Redesigning a Minibinder Against a PEGA Domain-Containing Protein

The target is a PEGA domain-containing protein from a Myxococcales bacterium; the sequence used here may be one domain of it.

Target sequence: MAESRVTLRFEKPSFMLPGSNLVVTLDGQQVFCGDFTTGFETTLDVPPGAHLVTTQIQLGIVRNRTVEVTLEAGRHTVIILQYSRFWGNFTKKPQVFVE

The binder is a minibinder of 94 residues, built from helices.

Starting design: SDEAYYQFFRRALEIVEKARKELGGNADHQVKYALAYVRQIVPESGSISEEEFKAAMKNSKELLDALLKSHKSKLSESLKKEFRELFREFRRLQ

Structure prediction before any mutation:
């Protein structure tokens, strides 16, 4: 069975205060831990099918989000995680592009 | 209405600014983040939907509630009263 390639991306937010930690996991495996204000991008190969992406962010208080994404065998999927300054958390629906 | 939401945020901003001043060097990341957050909402009146205002109001209330709980012993009684009045206004606007 062919693997699937996934890129998880979070672009540097326009509203910024350094010292706000972000942890991102894919199926419980940490794929990023660092300052929220830097943005991040990481790429890895995983089995095709359903995967869970979680974000935990410390923006004065701790906020969590879990989203499910389905990855196609032999394809490269780019997932852009989106933060809402109004909700103070990542949105329920990231942008997803299959390359 | 939009004006009621703006009045809430203007009041929230005043309260957090006072908390920052009372705490001085004890103003931690939590306090600084709450201040920055509320500041960024106040000037956005013409471009924000009612749903976005309600979400931002809820988030602001949660940030200020946590701030009050964490710094209670270092804040004046009059300022703590202002927090509680703001939380009462939040509940009224629901």

The structures and the outcomes below were all computed, by modelling each complex and judging the modelled interface, and nothing was measured.

In the starting model, the binder laid its second and third helices against three target loops, around F15 to S20, L59 to I61 and Y83 to G88, with Q58 and R63 on neighboring strands. On helix 2, the binder's Y33 packed on the target's F15, L17, L59 and G60 and hydrogen-bonded to Y83, while Y37 reached the backbone of R85 and F86. Two binder glutamates formed salt bridges, E44 with the target's R85 and E62 with its R63. The binder's A55 and A56, on helix 3, lay against F86. Each variant below was built on the incumbent, the best design up to that point.

The first variant was Q30H/E44I/A55V. In the starting design, Q30 packed on the target's G60, E44 held its salt bridge with R85, and A55 packed on F86 and W87. With Q30H/E44I/A55V in place, the binder was predicted to underperform the incumbent by a wide margin, so the starting design was kept. The model gave no trustworthy placement, and so no new contacts to read. Isoleucine has no charge to offer R85, which may have contributed, though the three edits were not separated.

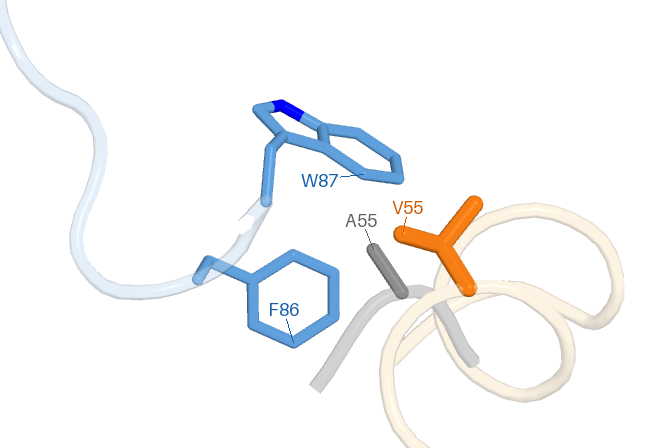
Close-up of A55V near the target's F86 and W87, with the old side chain in gray, the new one in orange and the target's residues in blue. Dashes in these pictures mark polar contacts in a single prediction; only those that persist from model to model count as bonds in the text.

The next variant, E52D/A55G/L63Q, changed three positions on helix 3. E52 packed on the target's F86, A55 on F86 and W87, and L63 on G60 and I61. Together, E52D/A55G/L63Q seemed to enhance affinity, by a plain margin in the prediction, and all three edits were carried forward. D52 still packed on F86, while G55 made only slight contact with F86 and W87. Q63 kept its packing on I61 and added a hydrogen bond to the backbone of L59. Elsewhere, the binder's H29 lost contacts with G19 and S20. The polar side chain at 63 probably suited the exposed loop backbone better than leucine did, but the gain belongs to the set.

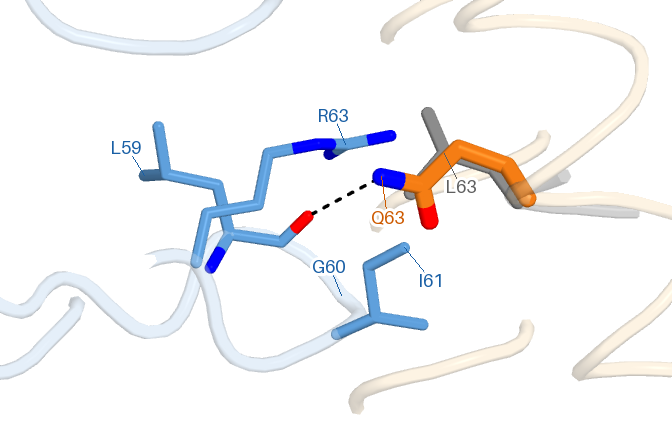
Close-up of L63Q beside the target's L59, G60, I61 and R63.

K58Q/E62D/F87L followed. K58 grazed the target's W87, E62 held the salt bridge with R63, and F87, on helix 4, had no steady contact with the target. K58Q/E62D/F87L rendered the binder far less potent at binding the target, according to the prediction, and the incumbent stood. No reliable interface was modelled. Aspartate keeps the charge of glutamate but is shorter, so it may have reached R63 less well.

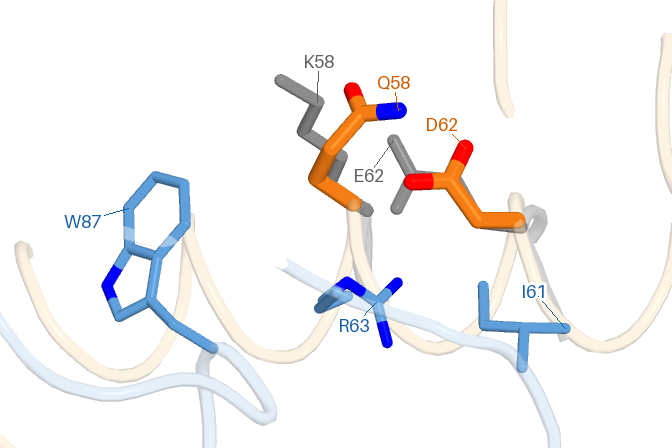
Close-up of K58Q and E62D, laid onto the earlier design's pose, near the target's I61, R63 and W87.

In H29R/D52E/K54E, the first edit replaced a histidine that hydrogen-bonded to the backbone of the target's G19. D52 packed on F86, and K54 lightly touched W87. In the H29R/D52E/K54E variant, the interaction with the target was predicted to be greatly weakened, and none of the edits was kept. The binding pose could not be modelled with confidence. Glutamate had already stood at 52 in the starting design, so D52E alone seems an unlikely cause; the other two edits cannot be told apart.

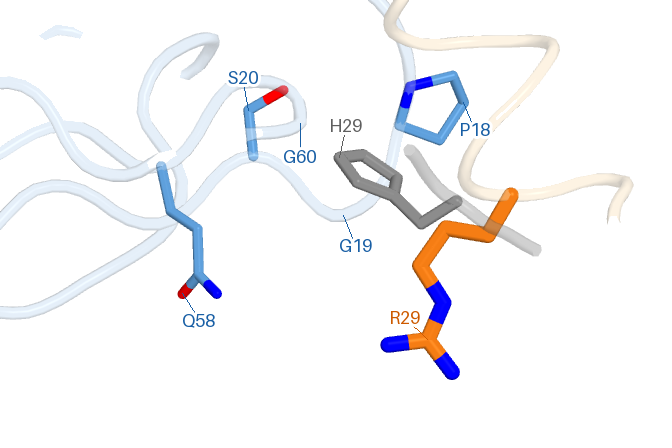
Close-up of H29R near the target's P18, G19, S20, Q58 and G60.

A36V/Y37E/A56V then altered both helices. A36 lightly touched the target's L17 and P18, Y37 hydrogen-bonded to the backbone of R85 and F86, and A56 packed on F86 while its backbone bonded to that of F86. Predicted affinity for the A36V/Y37E/A56V variant went down sharply, leaving the incumbent unchanged. Its contacts could not be resolved. Valine is larger than alanine, and at 56 that extra bulk may have been hard to fit so close to F86.

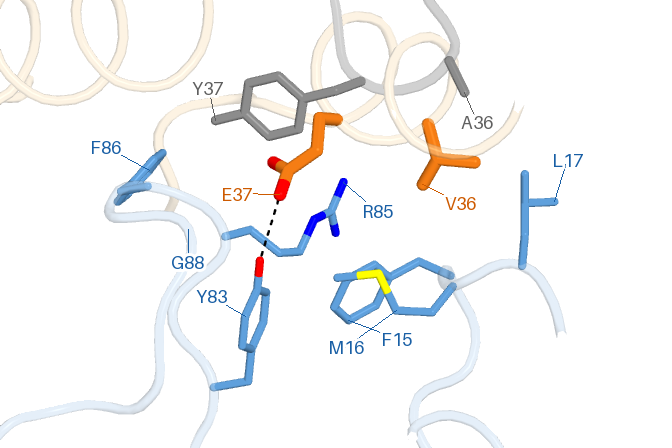
Close-up of A36V and Y37E near the target's F15, M16, L17, Y83, R85, F86 and G88.

The next variant was K32N/G55D/Q63D. K32 brushed the target's P18, G55 lay lightly against F86 and W87, and Q63 bonded to the backbone of L59 and packed on I61. With K32N/G55D/Q63D in place, the binder was predicted to fall far short of the incumbent, which was retained. Again, no dependable pose emerged. Aspartate is polar but shorter than glutamine, so it may have lost its reach to the loop at 63.

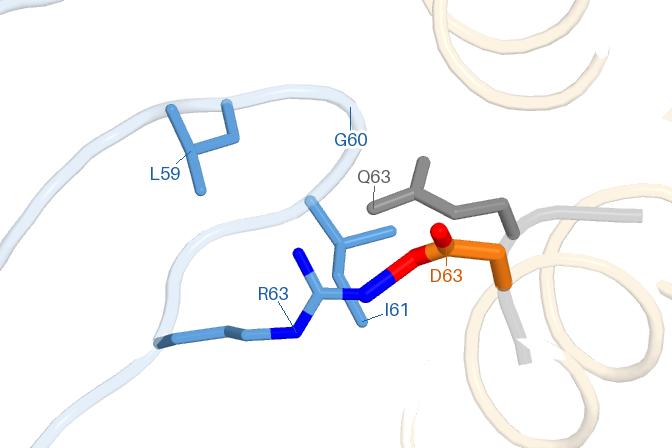
Close-up of Q63D near the target's L59, G60, I61 and R63.

Y33M/Y37M/E44L replaced three central residues of helix 2. Y33 packed on the target's L17, L59 and G60, Y37 bonded to the backbone of R85 and F86, and E44 paired with R85. The combination seemed to diminish affinity severely, as predicted, and was dropped. The modelled interface was too uncertain to interpret. All three edits removed polar groups, two of which had been bonding to the target, and that loss is a reasonable suspect.

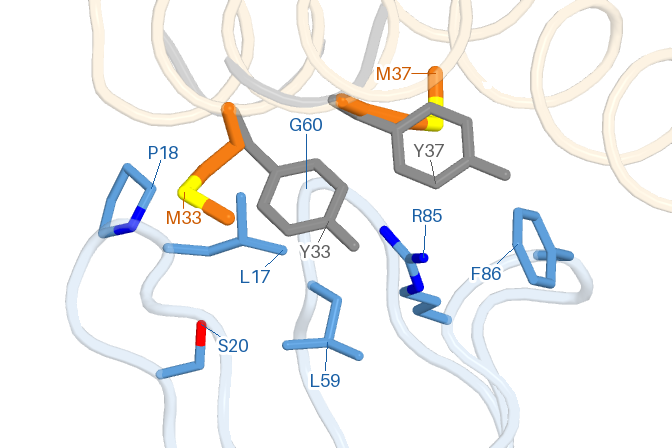
Close-up of Y33M and Y37M, laid onto the earlier design's pose, near the target's L17, P18, S20, L59, G60, R85 and F86.

A36E/K54G/G55P came next. A36 made light contact with the target's L17 and P18, K54 with W87, and G55 with F86 and W87. A36E/K54G/G55P rendered the binder much less potent at binding the target, again by prediction, and the incumbent was unchanged. Here the contacts could be read. E36 only grazed F15, G54 had no steady contact, and P55 packed on W87. These modest changes do not explain so large a fall.

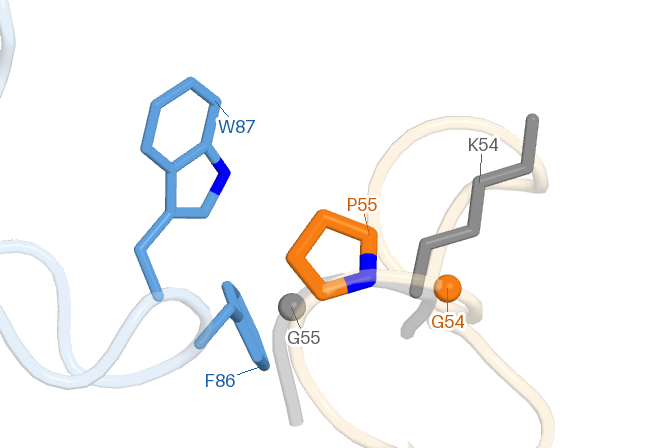
Close-up of K54G and G55P near the target's F86 and W87.

In Y33S/E51Q/K54L, Y33 again began packed on the target's L17, L59 and G60. E51 used its backbone to bond to W87, and K54 touched W87 lightly. In this variant, the interaction with the target was predicted to be greatly weakened, so the edits were not adopted. No firm placement was found. Serine is much smaller than tyrosine and has no aromatic ring, so it probably could not cover the same nonpolar surface.

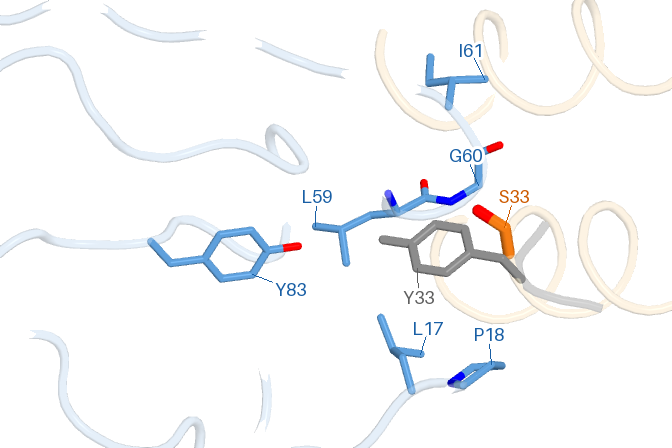
Close-up of Y33S, laid onto the earlier design's pose, near the target's L17, P18, L59, G60, I61 and Y83.

Y37R/E51D/E62D touched three known contacts: the bonds from Y37 to the backbone of the target's R85 and F86, the bond from the backbone of E51 to W87, and the salt bridge between E62 and R63. Predicted affinity for the Y37R/E51D/E62D variant went down by a large amount, and the incumbent remained. The model did not settle on a credible interface. Arginine, like the glutamate and methionine tried before it, lacks the aromatic ring of tyrosine, which may matter at 37.

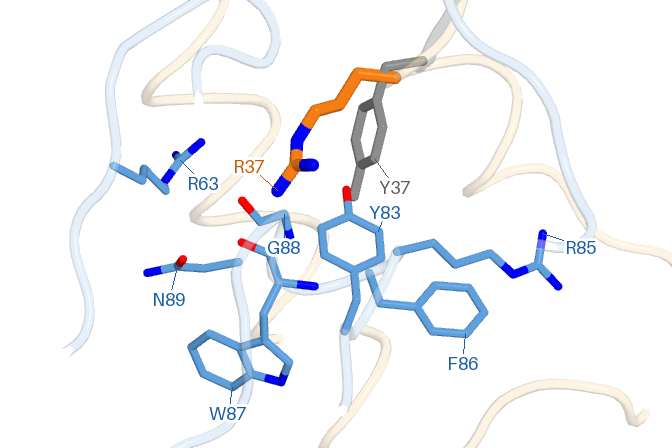
Close-up of Y37R, laid onto the earlier design's pose, near the target's R63, Y83, R85, F86, W87, G88 and N89.

I48M/E51D/Q63E revisited two of these positions. I48, in the loop between helices 2 and 3, packed on the target's F86. The backbone of E51 bonded to W87, and Q63 bonded to the backbone of L59 and packed on I61. With I48M/E51D/Q63E in place, the binder was predicted to outperform the incumbent plainly, and all three edits were carried forward. M48 still packed on F86. D51 kept its backbone bond to W87 and added another hydrogen bond and packing there. E63 bonded to the backbone of G60 and I61 and packed on both. Y37 gained packing on F86 but lost its bond to the backbone of R85. The added polar contacts probably helped, although no single edit was isolated, and E51D had also been part of the failed variant just before.

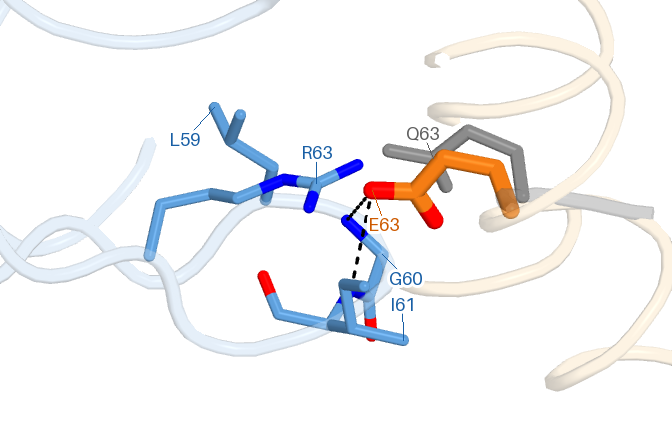
Close-up of Q63E near the target's L59, G60, I61 and R63.

Q40E/K58Y/E63L was built on that new incumbent. Q40 lay lightly near the target's F15, L17 and R85, K58 packed on W87, and E63 had its bonds and packing at G60 and I61. The three edits together seemed to diminish affinity, a plain loss in the prediction, and were set aside. E40 gained a salt bridge with R85 and packed on F15, and Y58 still packed on W87. L63 kept only its packing on G60 and I61. The E62 salt bridge with R63 disappeared, as did the packing of A36 on P18 and of Y37 on F86. Leucine cannot hydrogen-bond through its side chain, so the loss at 63 may have outweighed the new salt bridge.

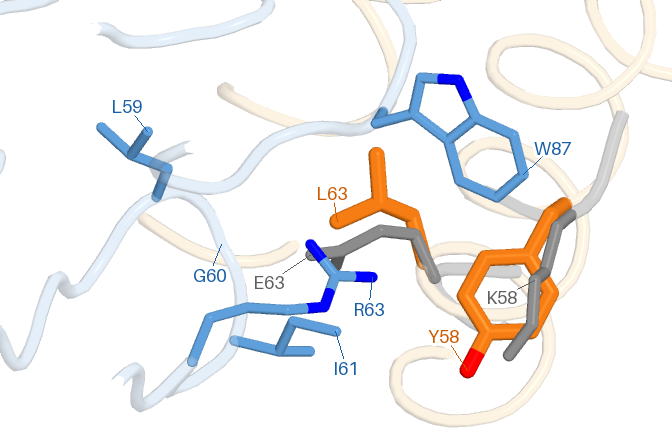
Close-up of K58Y and E63L near the target's L59, G60, I61, R63 and W87.

D52W/G55I/E62Q put two larger side chains on helix 3. D52 packed on the target's F86, G55 lightly met F86 and W87, and E62 paired with R63. D52W/G55I/E62Q rendered the binder far less potent at binding the target in the prediction, and the incumbent held. No contacts could be assigned with confidence. Glutamine is neutral and cannot form the salt bridge with R63, a plausible part of the loss.

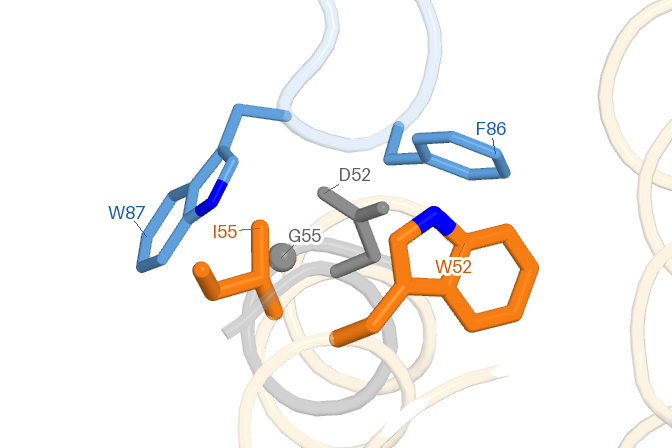
Close-up of D52W and G55I, laid onto the earlier design's pose, near the target's F86 and W87.

H29Y/Y37N/E44R returned to helix 2. H29 packed on and bonded to the target's S20 and also bonded to the backbone of L59. Y37 packed on F86 and bonded to its backbone, and E44 packed on R85 and F86 while pairing with R85. In the H29Y/Y37N/E44R variant, the interaction with the target was predicted to be greatly weakened, and the edits were discarded. The model offered no secure pose. An arginine at 44 would set positive charge near the positive R85, a likely source of repulsion.

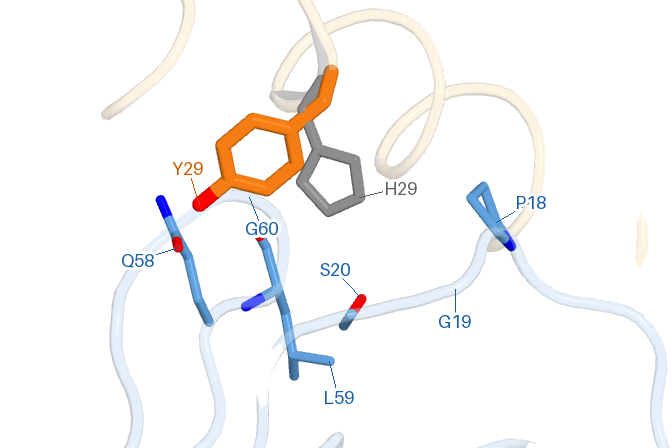
Close-up of H29Y, laid onto the earlier design's pose, near the target's P18, G19, S20, Q58, L59 and G60.

With E44Y/K54D/N59R, the E44 contacts with the target's R85 and F86 were again at stake. K54 packed on W87, and N59 packed on W87 and hydrogen-bonded to R63. Predicted affinity for the E44Y/K54D/N59R variant went down steeply, so the incumbent stayed in place. Its interface remained unresolved. Arginine at 59 would bring positive charge toward R63, which may have worked against binding.

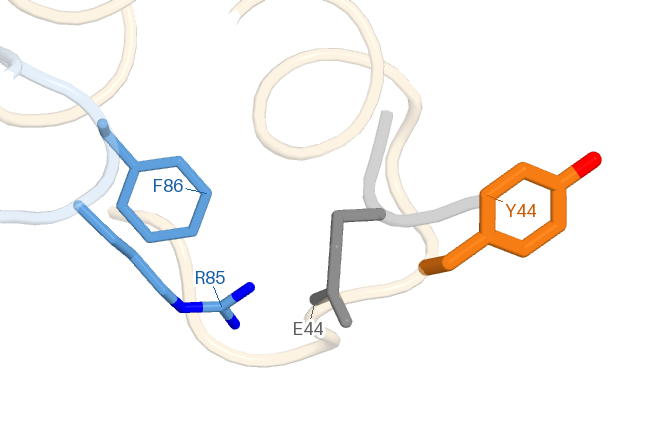
Close-up of E44Y, laid onto the earlier design's pose, near the target's R85 and F86.

A36I/Q40W/E63Y enlarged three side chains. A36 packed on the target's P18, Q40 made slight contact with F15, L17 and R85, and E63 bonded to the backbone of G60 and I61 and packed on both. With A36I/Q40W/E63Y in place, the binder was predicted to underperform the incumbent by a plain margin, and the edits were not kept. W40 packed on R85 and F86. Y63 bonded to the backbone of L59 and packed on L59 and I61, but I36 only grazed L17. Y37 regained its bond to the backbone of R85 yet lost its packing on F86, and Q30 lost its packing on G60. The added bulk may have disturbed neighboring contacts.

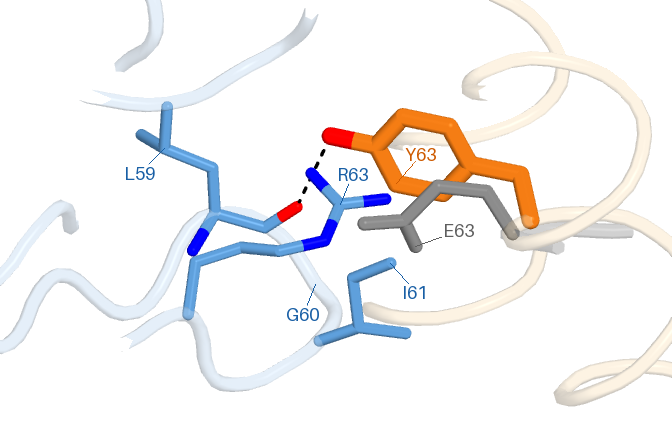
Close-up of E63Y near the target's L59, G60, I61 and R63.

Q30F/Y33T/D52W combined three contacting positions. Q30 packed on the target's G60, Y33 on L17, L59 and G60, and D52 on F86. The set seemed to diminish affinity severely, by prediction, and the incumbent was kept. No reliable contacts could be drawn from the model. Threonine, like the methionine and serine tried earlier, lacks the ring of tyrosine, which may be what 33 requires.

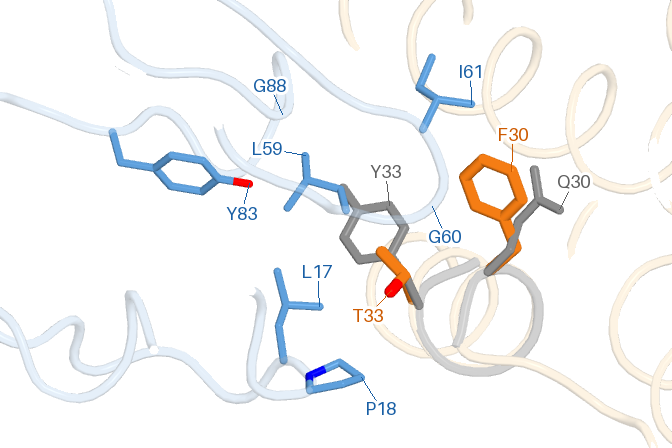
Close-up of Q30F and Y33T, laid onto the earlier design's pose, near the target's L17, P18, L59, G60, I61, Y83 and G88.

The best design overall was therefore the I48M/E51D/Q63E variant, which also carried E52D and A55G. Relative to the starting design, it had I48M, E51D, E52D, A55G and L63E, and its predicted affinity was far better.

Final design: SDEAYYQFFRRALEIVEKARKELGGNADHQVKYALAYVRQIVPESGSMSEDDFKGAMKNSKEELDALLKSHKSKLSESLKKEFRELFREFRRLQ

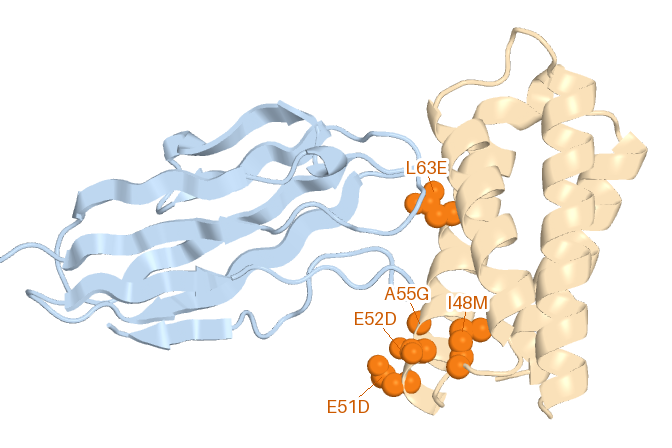
The whole final complex, with the target in pale blue, the binder in pale orange and the side chains that differ from the starting design shown as orange spheres.

Taken together, the predictions favor a binder that meets this target's loops with a mixture of aromatic, acidic and small side chains. On helix 2, they favor tyrosine at 33, against the target's L17, L59 and G60, and at 37, against F86. Every replacement tried at either position accompanied a large predicted loss, but always alongside other edits. Acidic residues suit the two arginines: E44 faces R85 and E62 faces R63. Neutral or positive replacements at 44, and aspartate or glutamine at 62, all appeared in much weaker variants, so keeping glutamate at both is the cautious choice.

Position 63 gives the clearest lesson, because six residues appeared there. Glutamine and then glutamate, which can bond to the backbone of the L59 to I61 loop, came with the two gains. Leucine, aspartate and tyrosine came with losses. The predictions thus favor a side chain that is polar and long enough to reach the loop, without the bulk of tyrosine.

Around the target's F86 and W87, the favored set was methionine at 48, aspartate at 51 and 52, and glycine at 55, next to the original A56, K58 and N59. Aspartate at 51 is not sufficient by itself, since it also appeared in a failed variant. Valine, aspartate, proline and isoleucine at 55 all accompanied large losses, so a small residue there is the safer choice. Tryptophan at 52, valine at 56 and arginine at 59 are best avoided for now, as is replacing K54, although none was tested alone. Finally, a new contact is not a gain in itself: at 40, glutamate and tryptophan each added contacts with R85, yet both variants were predicted to bind less well.